# Reading an antibody interface with a bacterial DUF1330 protein

The target, a bacterial DUF1330 domain-containing protein: MYLVQLLLPLYDNENRPFPGAHYRTLREELTARFGGLTAYSRAPALGLWQDEEQGQVVRDDVVVYEVMTGELDRDWWRDYRKTLKTRFRQDDLLMRAQQVEVL

The starting antibody Fv: VH: EVQLVESGGGLMRPGGSLKLSCAASGFTFSDHHMSWVRQTPEKRLEWVAYIYSDSSRKYYADTEKGRFTISRDNAKNTLYLQLSSLKIEDTAMYYCVRLDPDVDYFDYWGQGTSVTVSS VL: DIKMTQSPSSMYASLGERVTFTCKASQDVFLFVSWFQQRPGKSPKTLIYRTSNLNDGVPSRFSGSGSGQDYSLTISSLEYEDMGVYFCLQDFDTPMTFGGGTKLELK

Predicted complex (target, then binder):
């Protein structure tokens, strides 16, 4: 079993909120493919992907989506990551997979 | 001037059907997602249904989706709600609500149309 | 379903007073909270979207804040036209759900 984790911003680099439809579309897409997902806010986990501070306030408000899958289709996830990078205007979108054992 | 004008409400018996309409003007209707929200006699607000600007996705509050159908006609600038198998609990003021195209929040509300279901 | 809880159901306040409405979600709603005002006999009017953003035409005496499960709407100085019922909404997940409302009355 794999646990795939996606970290998505709540605000763009100009502190404007993204359309709610972006998140609802993501939830529908992942639910349709994987049967469900979990969403939670990350408590300030400063330093995980913290950028260089240049006198600007960097927003680190994110929503974390998690899916469980028996197989990891790396080609599908690569293409999906590209879609999300465009949708959320991110140069680098954090997405990781961890092999886990379901008890 | 942005306007949302609901119509088609009335007095119905349980089990009946009704089609609500919402005529939109003063903005580009096809750019906006749309929703129906109702207000019960106890003044509680209840979200009913939501439709994407291109009708590609539709969402319903709960199991009521089997009784209610949201649709739109972008050529006529009109939003619809088909109510079927009406129950007394469906008695409410039904509001047509527009969503902002940039953030996707409820930004403008119509005046409402009243639906009363009684035996 | 995500439950939005507003309490109390009624408040009394004097003109010029600072008034704060609260709304608690049964789970994290990731700042997807809007606030609405309904004056007697009128349709709801959107005040605040995405927790803290003023909708167009809304007076600056209104502000919103919150995170996680806890959200608030503040009127910095109460005016006569602010009488009515105030509702919160989460639009993070379907079904989108409203709070039960808080009625604001003048002393």

The site centers on a target helix bearing Gly20, Ala21, Tyr23, Arg24, Thr25, Arg27 and Glu28. Loops contribute Leu10, Tyr11, Pro17 to Pro19 and Ser41 to Pro44, and a strand supplies Val63. Every structure and outcome here is a model's prediction, untested by experiment.

H: and L: mark the antibody's heavy and light chains, each numbered sequentially; unprefixed residues belong to the target. Each design is compared with its parent, the best design up to that point.

## L:Leu31Phe

True or false: L:Leu31Phe and the parent are predicted to bind about equally? False; the variant is predicted to bind far worse.

In CDR-L1, L:Leu31 rests against Tyr11. Phenylalanine contacts Leu10 instead, while L:Phe30 loses Leu10 and L:Phe32 loses Gly20. The larger ring probably crowds its aromatic neighbors out of position. Leucine stays.

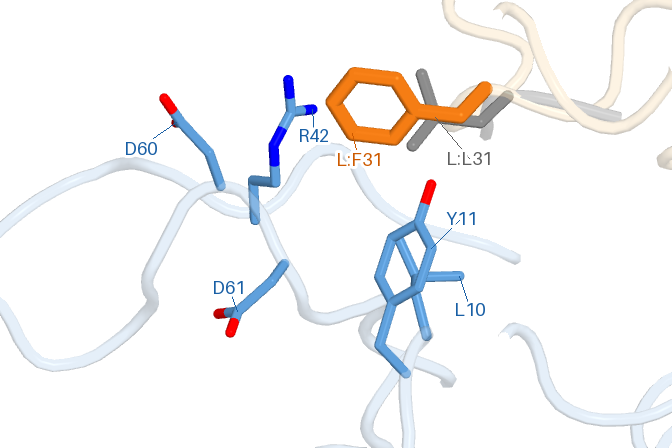
L:Leu31Phe near Leu10, Tyr11 and Arg42, with the old side chain gray, the new one orange and target residues blue. The close-ups each come from a single predicted structure, whose polar contacts are dashed; a bond that most other predictions lack is treated as absent in the text.

## L:Asp28Asn

Does L:Asp28Asn hurt predicted binding? No, it is essentially unchanged.

The CDR-L1 aspartate hydrogen-bonds to Ser41, which the neutral amide only grazes. H:Arg57 also stops packing against Glu28. Neither the charge nor the bond to Ser41 seems important, and the parent is kept.

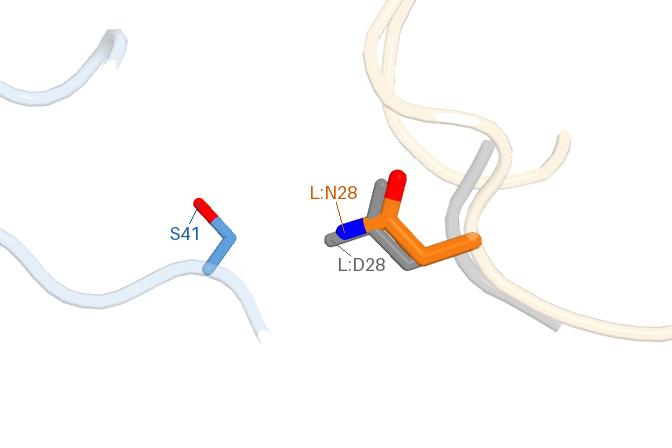
L:Asp28Asn beside Ser41.

## L:Asp28Val

Is the target expected to be held more firmly with L:Asp28Val? No, about as firmly.

Valine's side chain cannot hydrogen-bond and merely brushes Ser41, further suggesting that this bond is dispensable. The replacement is not carried forward.

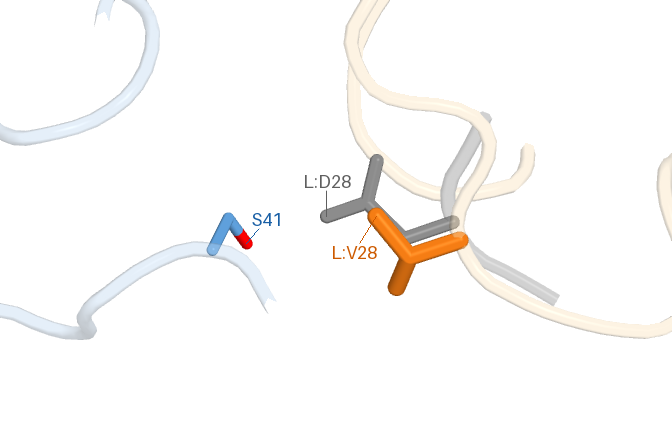
L:Asp28Val beside Ser41.

## H:Tyr52Met, L:Phe30Ile, L:Phe32Arg and L:Phe92Tyr

Do H:Tyr52Met, L:Phe30Ile, L:Phe32Arg and L:Phe92Tyr together raise predicted binding? They don't; they lower it sharply.

In the parent, H:Tyr52 hydrogen-bonds to Thr25, L:Phe30 covers a patch including Leu10 and Val63, L:Phe32 meets Leu10, Gly20 and Tyr23, and L:Phe92 lies against Arg27. The variant cannot be placed reliably on the target. Losing so much aromatic surface is a plausible cause, but no single replacement can be blamed. All are dropped.

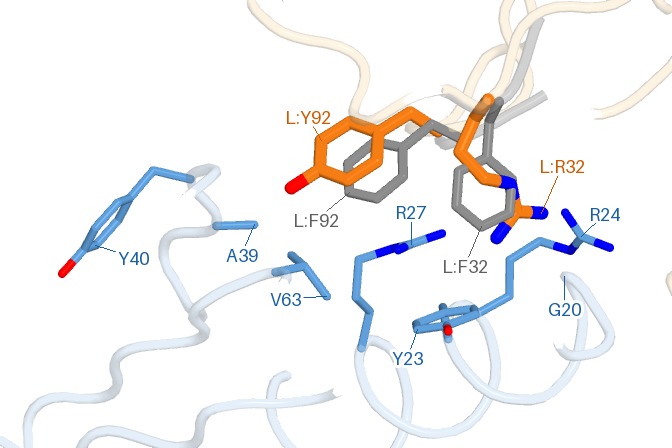
L:Phe92Tyr and L:Phe32Arg laid onto the parent's pose, near Gly20, Tyr23, Arg24 and Arg27.

## H:Arg57Tyr, H:Leu99Asn, L:Asp28Glu and L:Met96Phe

Combining H:Arg57Tyr, H:Leu99Asn, L:Asp28Glu and L:Met96Phe leaves predicted binding about the same: true or false? False; it improves.

In CDR-H2, H:Tyr57 gives up arginine's salt bridge to Glu28 and its contact with Thr25, but still packs against Glu28. The longer L:Glu28 keeps the Ser41 hydrogen bond and adds packing. In CDR-L3, L:Phe96 takes over methionine's contact with Arg24, offering a flat face that can suit arginine. H:Asn99, like the leucine, makes no lasting target contact, and H:Tyr52 gains a bond to the Thr25 backbone. The credit is collective, and this design becomes the parent.

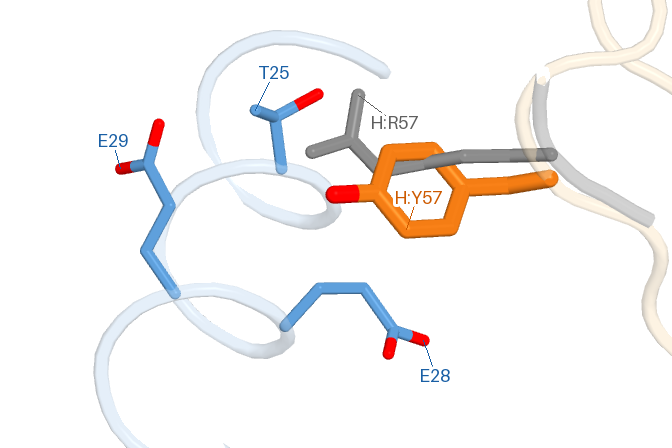
H:Arg57Tyr near Thr25, Glu28 and Glu29.

## L:Glu28Tyr

Does L:Glu28Tyr weaken modelled binding? No, it hardly changes.

Tyrosine trades glutamate's hold on Ser41 for packing against Ala43. L:Phe30 shifts from Tyr40 toward Arg42 and Ala43, and L:Phe92 picks up Ser41. The new contacts may simply offset the old. Glutamate stays.

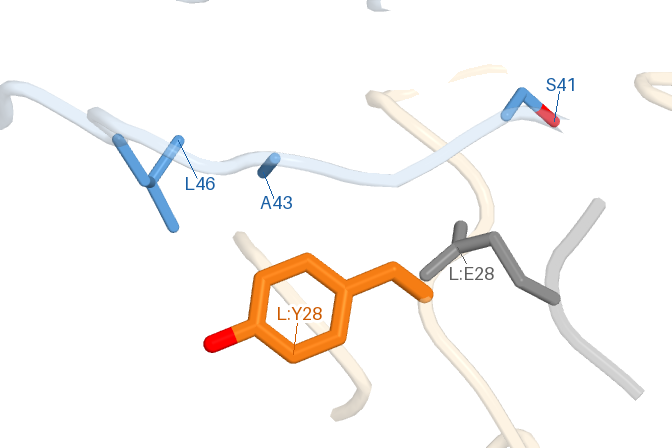
L:Glu28Tyr near Ser41, Ala43 and Leu46.

## L:Leu31Gly, L:Thr51Ala, L:Thr94Val and L:Phe96Met

Would you expect a firmer hold with L:Leu31Gly, L:Thr51Ala, L:Thr94Val and L:Phe96Met? The prediction is a weaker one.

Glycine abandons Tyr11, and L:Met96 only skims Arg24, where the ring had packed. L:Val94 newly grazes Arg24, while L:51 has no steady target contact with either side chain. The H:Tyr52 bond to the Thr25 backbone and the L:Phe32 contact with Gly20 also disappear. Thinner packing may explain the decline, though the replacements are not separated here. The parent stands.

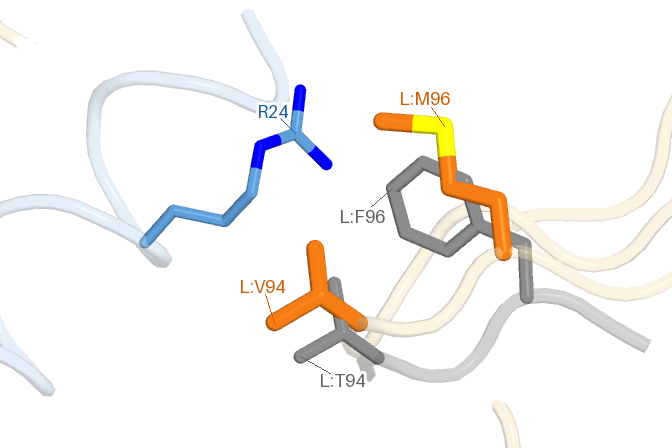
L:Phe96Met and L:Thr94Val near Arg24.

## H:Tyr57Val, L:Phe30Tyr, L:Arg50Met and L:Phe92Pro

Say whether H:Tyr57Val, L:Phe30Tyr, L:Arg50Met and L:Phe92Pro together raise computed binding. They don't; it falls steeply.

In the parent, H:Tyr57 lies on Glu28, L:Phe30 covers the Leu10 and Val63 patch, and L:Arg50 packs against Pro17 while hydrogen-bonding to the Phe18 backbone. L:Phe92 touches the target only lightly. The variant has no dependable binding orientation, so contacts cannot identify the cause. None of these replacements is kept.

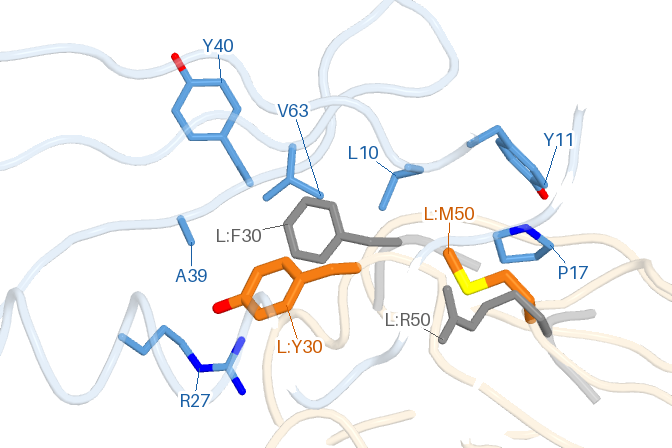
L:Phe30Tyr and L:Arg50Met near Leu10, Tyr11, Pro17 and Val63.

## L:Phe96Asp

True or false: L:Phe96Asp matches the parent in predicted binding? False; it is far worse.

Aspartate replaces the ring's packing on Arg24 with a salt bridge. Contacts appear elsewhere, including H:Tyr59 on Arg24, but H:Tyr57 and H:Tyr59 lose their grip on Glu28, and H:Tyr52 loses its bond to the Thr25 backbone. Arg24 already pairs with H:Asp104 in the starting design, so another acid may not repay the cost of shedding water and losing the ring. Phenylalanine stays.

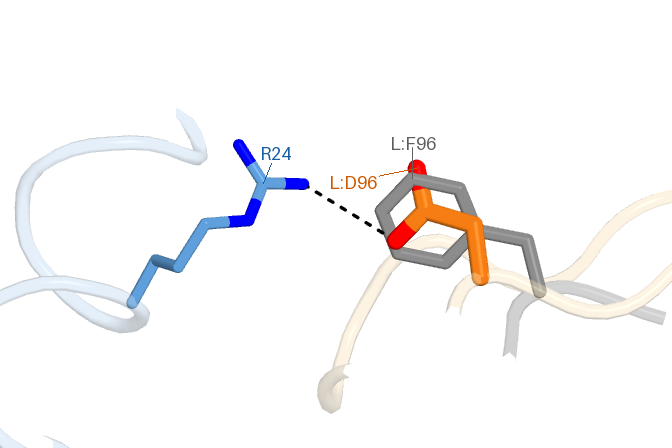
L:Phe96Asp beside Arg24.

## L:Thr94Val

Does L:Thr94Val alone hurt predicted binding? No, it is essentially unchanged.

These similarly shaped side chains both lack a steady target contact in CDR-L3. That suggests the other replacements drove the decline when this one appeared in a group. Threonine is retained.

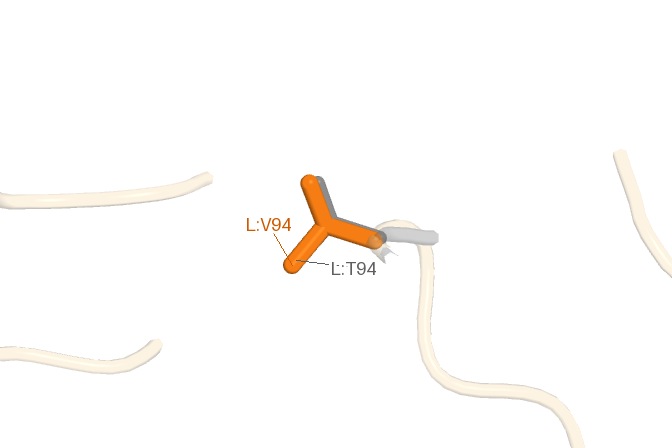
L:Thr94Val, with no target residue close enough to draw.

## L:Phe30Leu

Is the target modelled as more firmly bound with L:Phe30Leu? No, less firmly.

The CDR-L1 ring spans Leu10, Tyr40, Ser41 and Val63. Leucine keeps Val63 and reaches Arg42 but loses the rest. It seems too small to cover this broad patch, despite being hydrophobic. The ring stays.

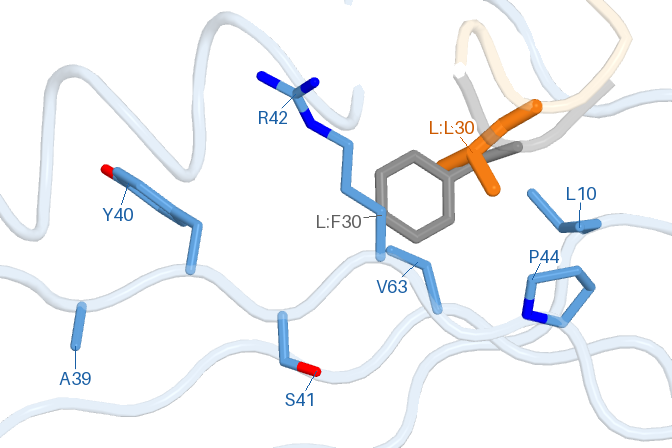
L:Phe30Leu near Leu10, Tyr40, Ser41, Arg42 and Val63.

## L:Leu31Asn

Say whether L:Leu31Asn raises predicted binding. It does.

Asparagine hydrogen-bonds to Tyr11, where leucine only packed. H:Tyr59 gains contact with Arg24, and L:Phe30 exchanges Tyr40 for Arg42. A compact amide seems to engage Tyr11 without the crowding suspected for phenylalanine, whereas glycine has no side chain to offer. This design becomes the parent.

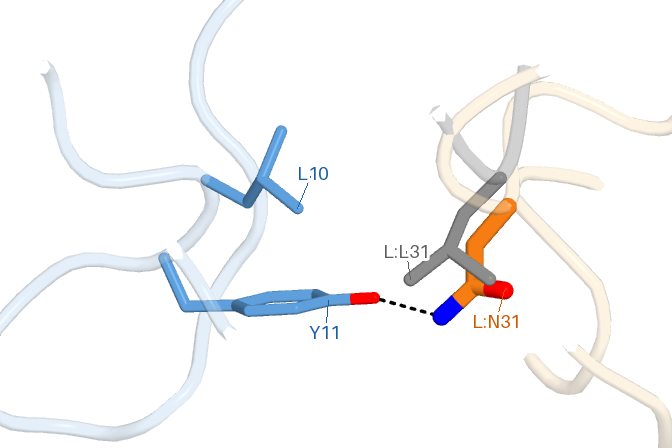
L:Leu31Asn near Leu10 and Tyr11.

## H:Tyr57Arg

Reverting with H:Tyr57Arg makes little difference to predicted binding: true or false? False; binding is predicted to worsen.

Where tyrosine packed against Glu28, arginine packs there too, restores the salt bridge and reaches Thr25. However, H:Tyr59 loses Arg24. The contacts alone do not clearly explain the drop; perhaps the salt bridge gains little over water while the rigid ring supports its neighbor. The reversal suggests that tyrosine contributed to the earlier combined gain, and it stays.

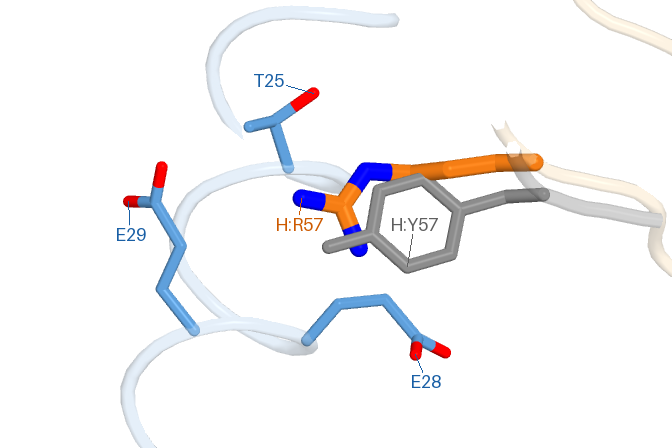
H:Tyr57Arg near Thr25, Glu28 and Glu29.

## L:Arg50Asp

Does L:Arg50Asp hurt computed binding? Yes, severely.

The CDR-L2 arginine lies along Pro17 and hydrogen-bonds to the Phe18 backbone. With aspartate, the model finds no trustworthy pose. A short acid probably can neither reach along the proline nor donate to a backbone carbonyl. Methionine, present in an earlier poorly ranked group, also lacks such a donor. Arginine is kept.

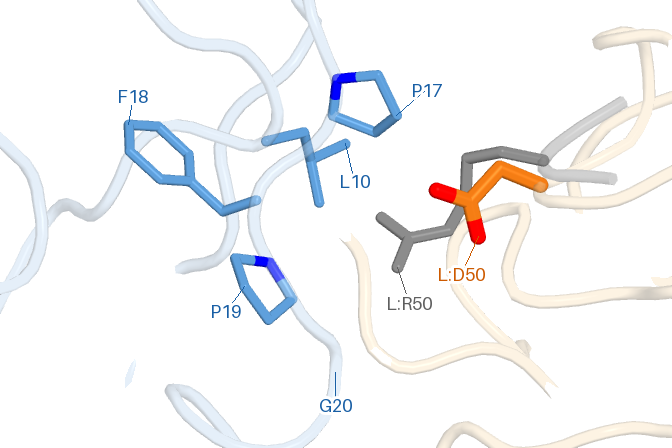
L:Arg50Asp near Pro17, Phe18, Pro19 and Gly20.

## L:Asn53Met

Would L:Asn53Met be expected to hold the target more firmly? No, about as firmly.

Methionine turns a glancing CDR-L2 contact with Pro17 into packing. That proline already meets L:Arg50 and H:Val103, so further cover may add little. The parent remains.

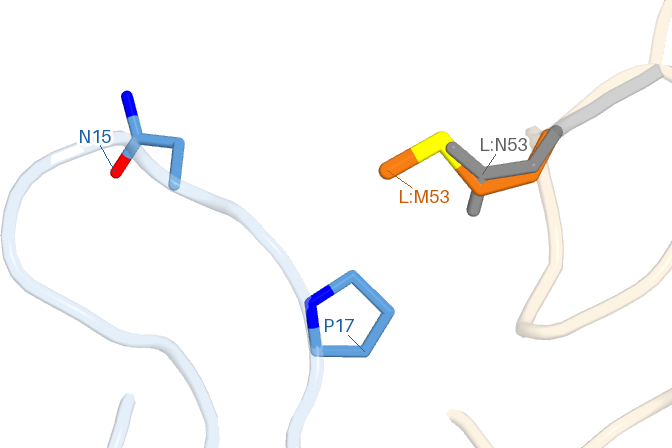
L:Asn53Met near Asn15 and Pro17.

## The resulting antibody

The best design overall: VH: EVQLVESGGGLMRPGGSLKLSCAASGFTFSDHHMSWVRQTPEKRLEWVAYIYSDSSYKYYADTEKGRFTISRDNAKNTLYLQLSSLKIEDTAMYYCVRNDPDVDYFDYWGQGTSVTVSS VL: DIKMTQSPSSMYASLGERVTFTCKASQEVFNFVSWFQQRPGKSPKTLIYRTSNLNDGVPSRFSGSGSGQDYSLTISSLEYEDMGVYFCLQDFDTPFTFGGGTKLELK

It carries H:Arg57Tyr, H:Leu99Asn, L:Asp28Glu, L:Leu31Asn and L:Met96Phe. It is predicted to bind far better than the starting antibody, with a confidently modelled interface.

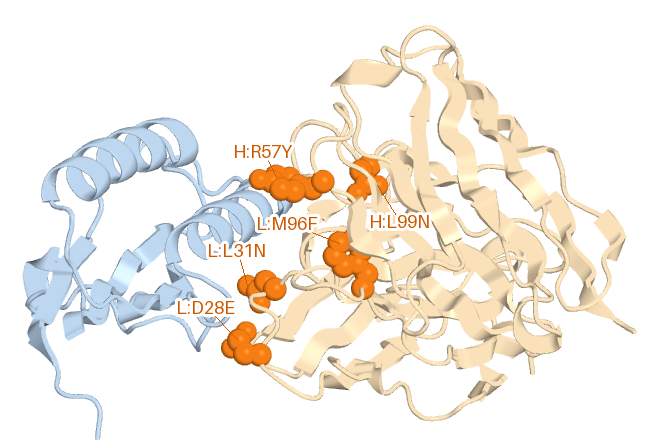
The whole final complex, with the target pale blue, the antibody pale orange and side chains that differ from the start as orange spheres.

## What this target wants

The predictions favor aromatic packing along the helix: L:Phe96 against Arg24 and H:Tyr57 against Glu28. Beside the helix, they favor the broad L:Phe30 ring over Leu10 and Val63, a compact hydrogen-bonding L:Asn31 at Tyr11, and the long hydrogen-bond donor L:Arg50 at Pro17 and Phe18.

Other contacts support the modelled interface, although their individual value is untested. H:Asp104 and L:Asp93 pair with Arg24 and Arg27, H:Tyr52 and H:Tyr59 hydrogen-bond to Thr25 and Glu28, H:Val103 meets Pro17 and Gly20, and L:Phe32 packs against Gly20 and Tyr23.

Positions L:28, L:53 and L:94 tolerate the single replacements tried, with no predicted gain. The predictions argue against a bulky ring at L:31, a smaller side chain at L:30, and an acid at L:50 or L:96. They also discourage trading a ring for a salt bridge, which lowers predicted binding at both H:57 and L:96.